Client: Which surface of the target, an HD domain-containing protein from Leptolyngbya, does this minibinder cover?

Target sequence: MFVDRRNWLRKRWRFSDPLFWQLIAAYSSQDRYYHTVEHLYHVLSMLEQLGGESIALNLAAWFHDAVYDTHAQDNEENSAELAAALFPEFEQIHQVRNLILCTKTHQAFDAESQILLDADLAILSTEPEHYQSYAAAIRKEYFWVTDEDYRIGRSRVLESFLHRDRIYSTPTMQAREAIARRNLDAELQRLAHL

Starting binder: MSKEEMKELYEELLSYLKELIEKGKLEQVEQLLKDMLEEMFEFQGDDMKEAYIAIVESSGSKKEAYKKILEEIEKRLDEFLELLYEYKKKEAQ

Consultant: A mostly helical patch at the target's N-terminus, from M1 to about Q30. It offers hydrophobic F2, V3, P18 and W21 alongside charged D4, R6, R10, K11 and D17. Every structure and binding change here is computed, not measured.

Client: Rate binder mutations E12K+D35I as positive, negative or null for affinity.

Consultant: Strongly negative, the prediction says, with no reliable placement on the target. E12 pairs with target R10, and D35 with target R6. Removing both salt bridges and putting lysine near an arginine probably explains it. The starting design remains the current lead.

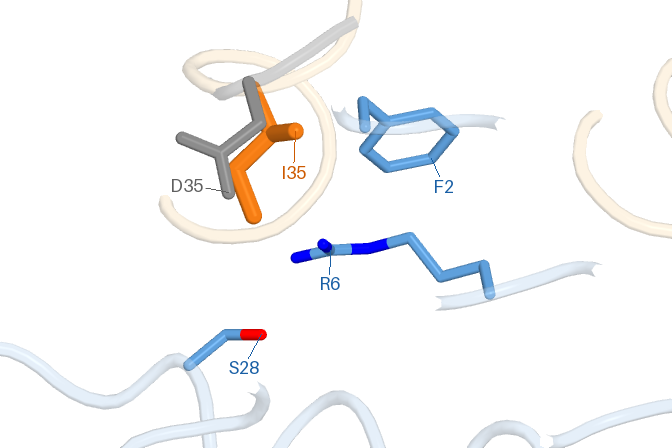
D35I near target F2, R6 and S28, overlaid on the earlier pose, with the old side chain gray, the new orange and the target's residues blue. In every panel, a dashed line is a polar contact in that particular model; the text counts only contacts that most of the models share.

Client: Is E5A+E39A+F43R a poorer binder than the current lead?

Consultant: Yes, far poorer as modelled, with no trustworthy pose. Alanine cannot keep E5's salt bridge to target K11 or E39's hydrogen bonds to the backbone of target F2 and V3. Arginine also replaces a ring resting on target M1. Any of these could matter.

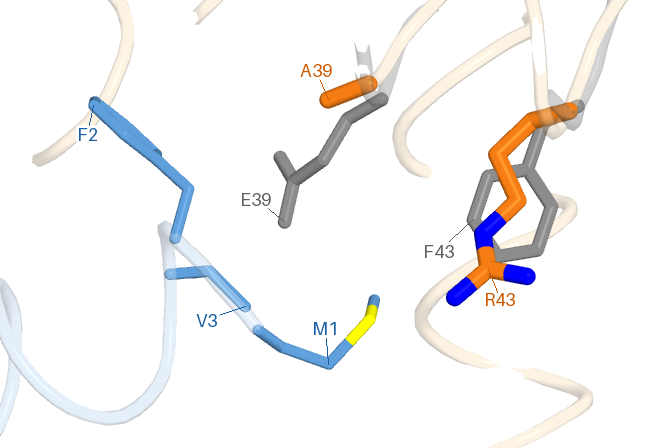
E39A+F43R with target M1, F2 and V3, overlaid on the earlier pose.

Client: True or false: M1G+D35F+L84Y would cost some binding.

Consultant: True, the predicted loss is large. Glycine gives up the binder's contact with target V3, and Y84 leaves V3 for target M1 and D4. F35 still touches target F2 but cannot pair with R6. The new contacts apparently don't compensate.

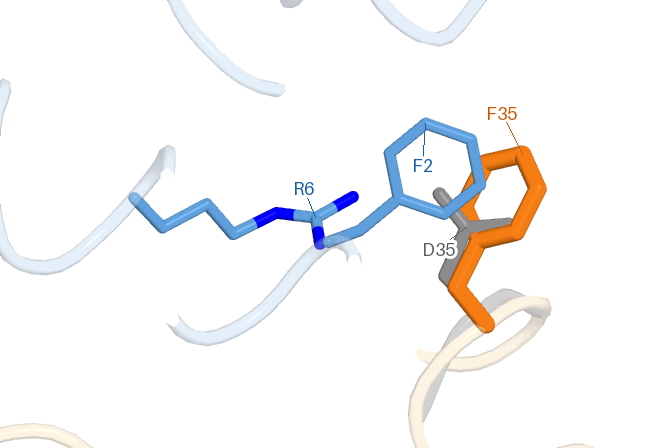
D35F beside target F2 and R6.

Client: How does Q31E+E39K rate?

Consultant: Very negative in the prediction, and the binder's position becomes uncertain. Q31 lies against target S28 and S29. Lysine cannot accept the backbone hydrogen bonds E39 does, and positive charge likely suits the start of a target helix poorly.

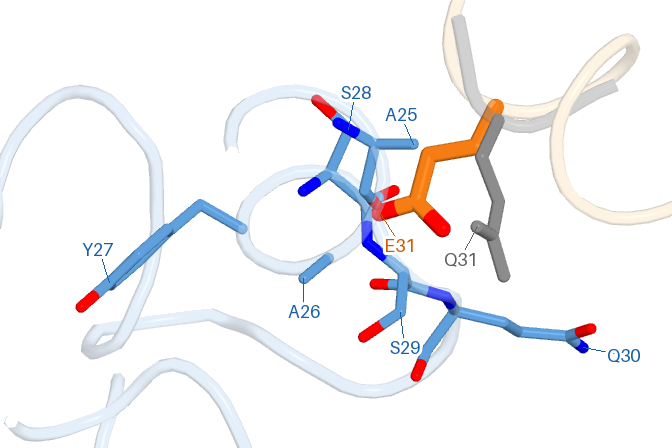
Q31E by target A25 through Q30, overlaid on the earlier pose.

Client: Is Y16F+Q31R+E39D a poorer binder?

Consultant: No, it is predicted to be about equivalent, so the current lead stands. F16 keeps tyrosine's contacts with target P18 and W21 and adds Q22. R31 hydrogen-bonds to the backbone of target A25, while the shorter D39 loses its backbone bonds and only grazes target M1. Gains and losses may cancel.

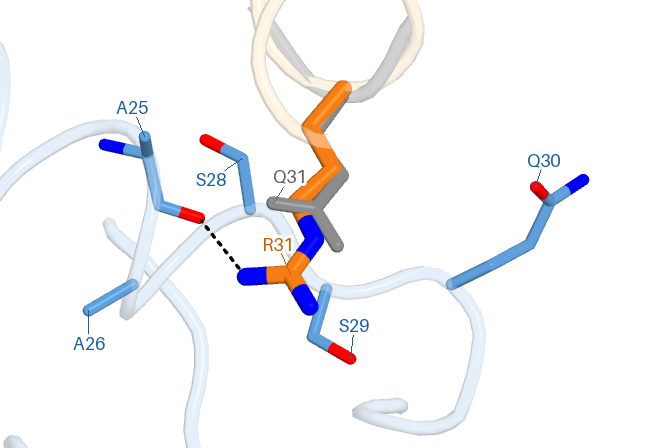
Q31R among target A25, A26, S28, S29 and Q30.

Client: True or false: E5M+E12K+L84I would cost binding.

Consultant: True, a large computed loss, with no dependable pose. The salt bridges to target K11 and R10 cannot form, and the leucine against target V3 changes shape. E12K recurs, which makes it a suspect, though never in isolation.

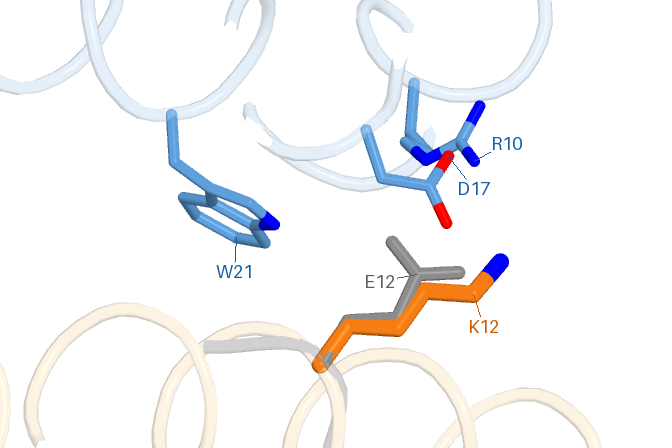
E12K near target R10, D17 and W21, overlaid on the earlier pose.

Client: Positive, negative or null for Y16L+D35I?

Consultant: Negative, by prediction. L16 still reaches target P18 and W21, but I35 loses aspartate's contact with target F2 and its salt bridge to R6. Binder E39 picks up R6, while Q31 slips off target S28 and S29. That substitute pairing seems insufficient.

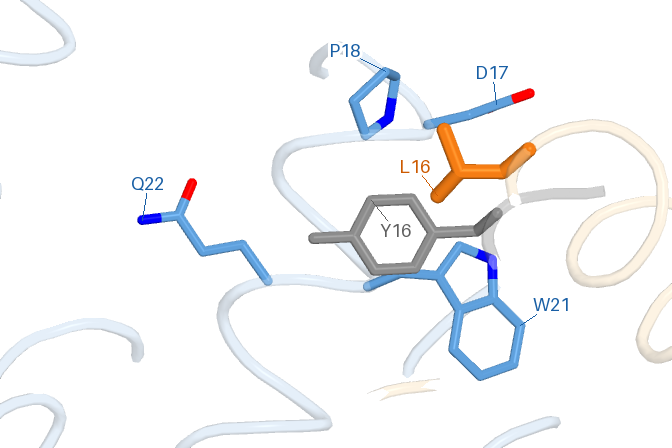
Y16L with target D17, P18, W21 and Q22.

Client: Does M1S+Q31M bind more poorly?

Consultant: No, the model has it about level, and it isn't carried forward. S1 trades methionine's contact with target V3 for hydrogen bonds to target D4 and N7. M31 keeps target S28 and S29 and adds A25. Both positions appear to allow some variety.

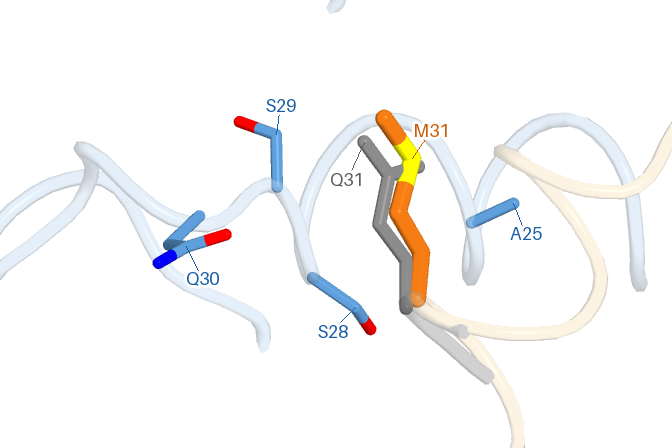
Q31M against target A25, S28, S29 and Q30.

Client: True or false: L9S+D35Y+L84K would cost binding.

Consultant: True, much is predicted to be lost, and the binder sits differently. L9 normally nestles among target R6, N7, R10 and W21. Now S9 meets target P18, Y35 moves to W21 and I24, and K84 pairs with D17 near the like-charged R10. Losing hydrophobic bulk and the R6 salt bridge plausibly unseats it.

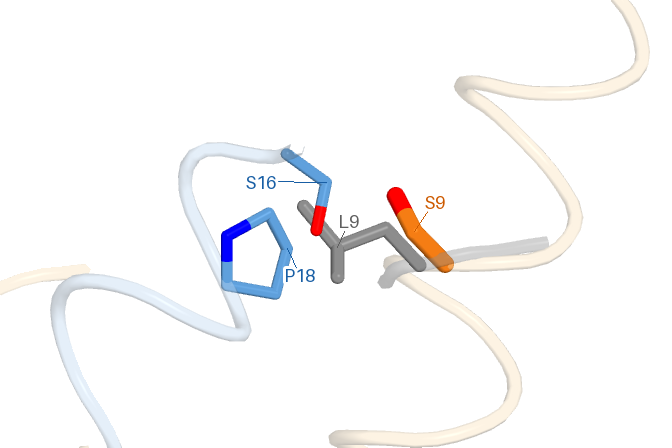
L9S near target S16 and P18, with the old binder overlaid on the new pose.

Client: How would you rate Q31N+E39D?

Consultant: Positive, as predicted, and it becomes the current lead. N31 keeps target S28 and S29, while D39 exchanges its backbone bonds for contact with target M1. Binder E12 gains a hydrogen bond to target W21, but that also appears in weaker variants, so the contacts don't really explain the gain.

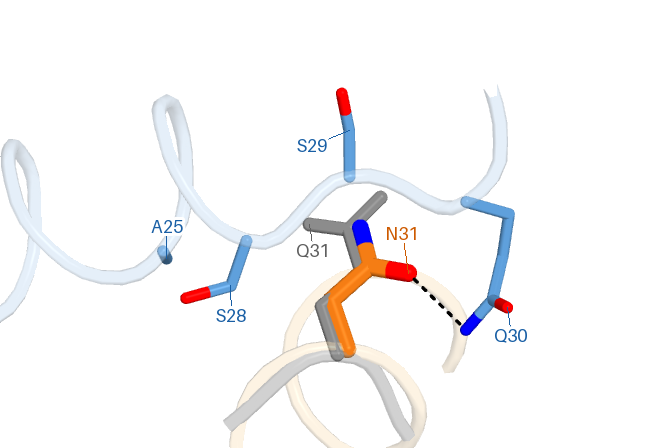
Q31N beside target A25, S28, S29 and Q30.

Client: Is Y16L+L83I poorer than that current lead?

Consultant: Yes, far poorer in the prediction. L16 keeps target W21 but loses P18. Position 83 has no consistent target contact either way, though its neighbor L84 comes off target V3. Both Y16L variants fall behind, suggesting an aromatic ring fits better.

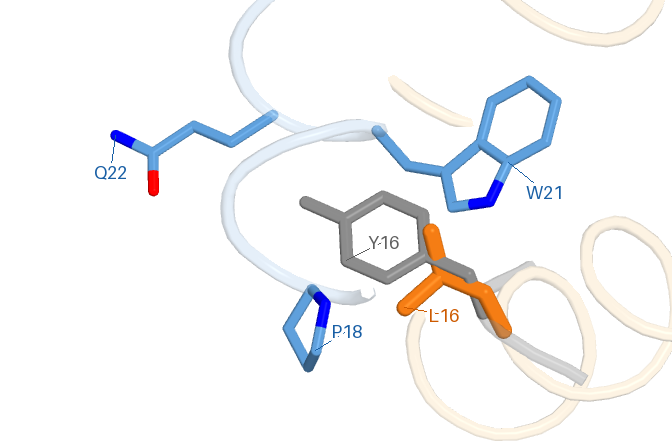
Y16L near target P18, W21 and Q22.

Client: True or false: M6Y+E12K+D39Y would cost binding.

Consultant: True, the expected loss is severe, and no credible pose emerges. Bulky tyrosines replace residues touching target V3 and M1 and may crowd them. K12 again sets positive charge where glutamate pairs with target R10.

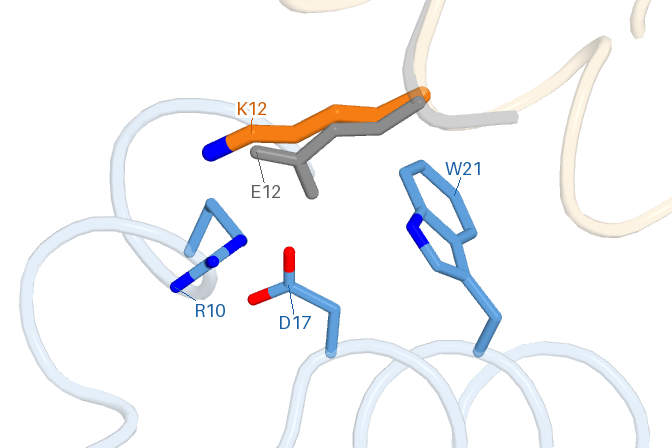
E12K with target R10, D17 and W21, overlaid on the earlier pose.

Client: What is the rating for L9Q+Y16R?

Consultant: Strongly negative as computed, without a reliable pose. L9 and Y16 both lie against target W21, and Y16 also covers P18. Polar replacements probably make poor partners for those rings.

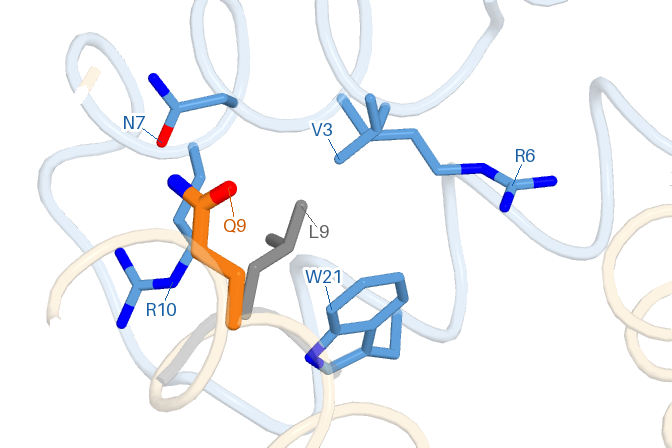
L9Q among target V3, R6, N7, R10 and W21, overlaid on the earlier pose.

Client: Is E12N+L13V a poorer binder?

Consultant: Yes, much poorer by prediction, and its placement is uncertain. Neutral asparagine cannot form E12's salt bridge with target R10, and valine may be too short to reach target W21 as L13 does. So removing the acid near target D17 brings no evident relief.

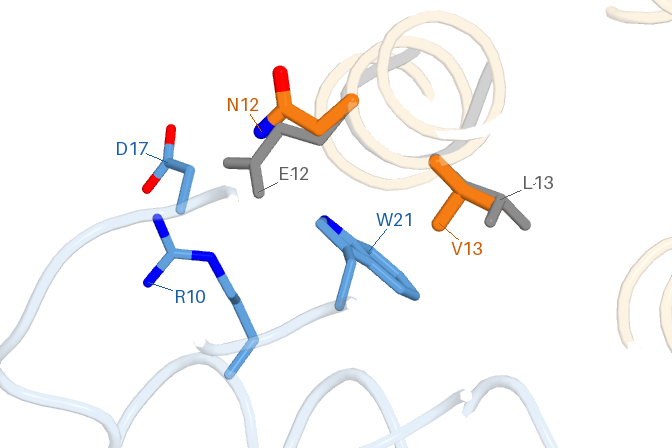
E12N+L13V by target R10, D17 and W21, overlaid on the earlier pose.

Client: True or false: Y16F+L20A+K34R would cost binding.

Consultant: False, predicted binding improves, making this the current lead. F16 keeps target P18 and W21, and position 20 stays off the interface. Unlike lysine, R34 holds a hydrogen bond to the backbone of target S28 and touches Q30. Binder N31 also bonds to the backbone of target A25, and L32 reaches W21. That fuller coverage may help, but no mutation can take sole credit.

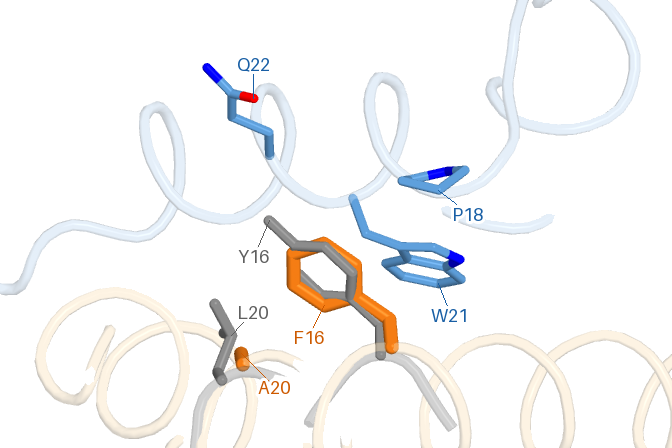
Y16F+L20A with target P18, W21 and Q22.

Client: Where does N31T+M36Y+L84I fall?

Consultant: On the negative side, as modelled. T31 still touches target A25 and S28 but drops the backbone hydrogen bond. Y36 loses methionine's contact with target F2, and I84 keeps target M1 but not V3. Each loss could contribute.

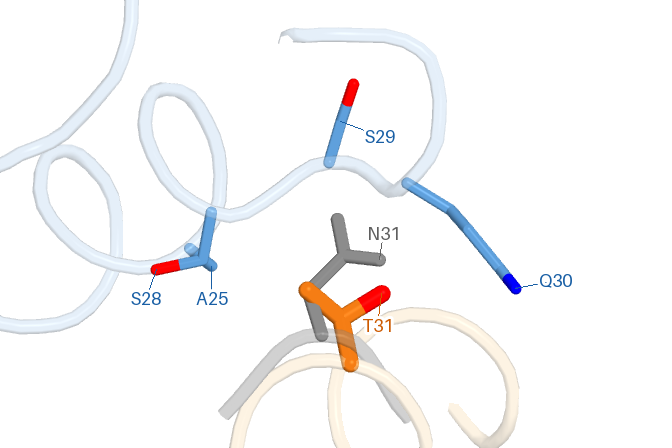
N31T beside target A25, S28, S29 and Q30.

Client: Which design comes out best overall?

Consultant: The one from round 15, carrying Y16F+L20A+Q31N+K34R+E39D. It is predicted to bind far better than the start, with a confidently modelled interface.

Final binder: MSKEEMKELYEELLSFLKEAIEKGKLEQVENLLRDMLEDMFEFQGDDMKEAYIAIVESSGSKKEAYKKILEEIEKRLDEFLELLYEYKKKEAQ

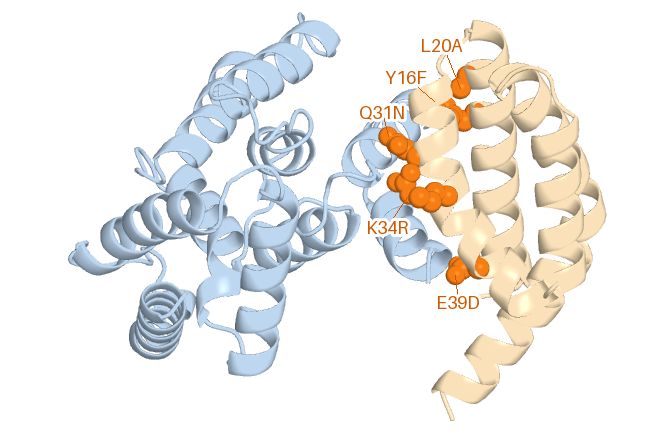
The whole final complex, target pale blue and binder pale orange, with side chains that differ from the start as orange spheres.

Client: What does this target want from a binder?

Consultant: The predictions favor hydrophobic cover for target W21 and P18, from leucines at binder positions 9, 13 and 32 and an aromatic ring at 16. Target M1, F2 and V3 suit binder Y10, M36, F43 and L84. Acids at binder 5, 12 and 35 pair with target K11, R10 and R6, and binder K88 meets target D4. The best design also has aspartate at 39, asparagine at 31 and arginine at 34, each hydrogen-bonding to target backbone.

Since the mutations come in groups, individual effects are inferred. Still, the predictions argue against losing the acids at binder 12, 35 or 39, putting polar residues at 9, or replacing the ring at 16 with leucine or arginine.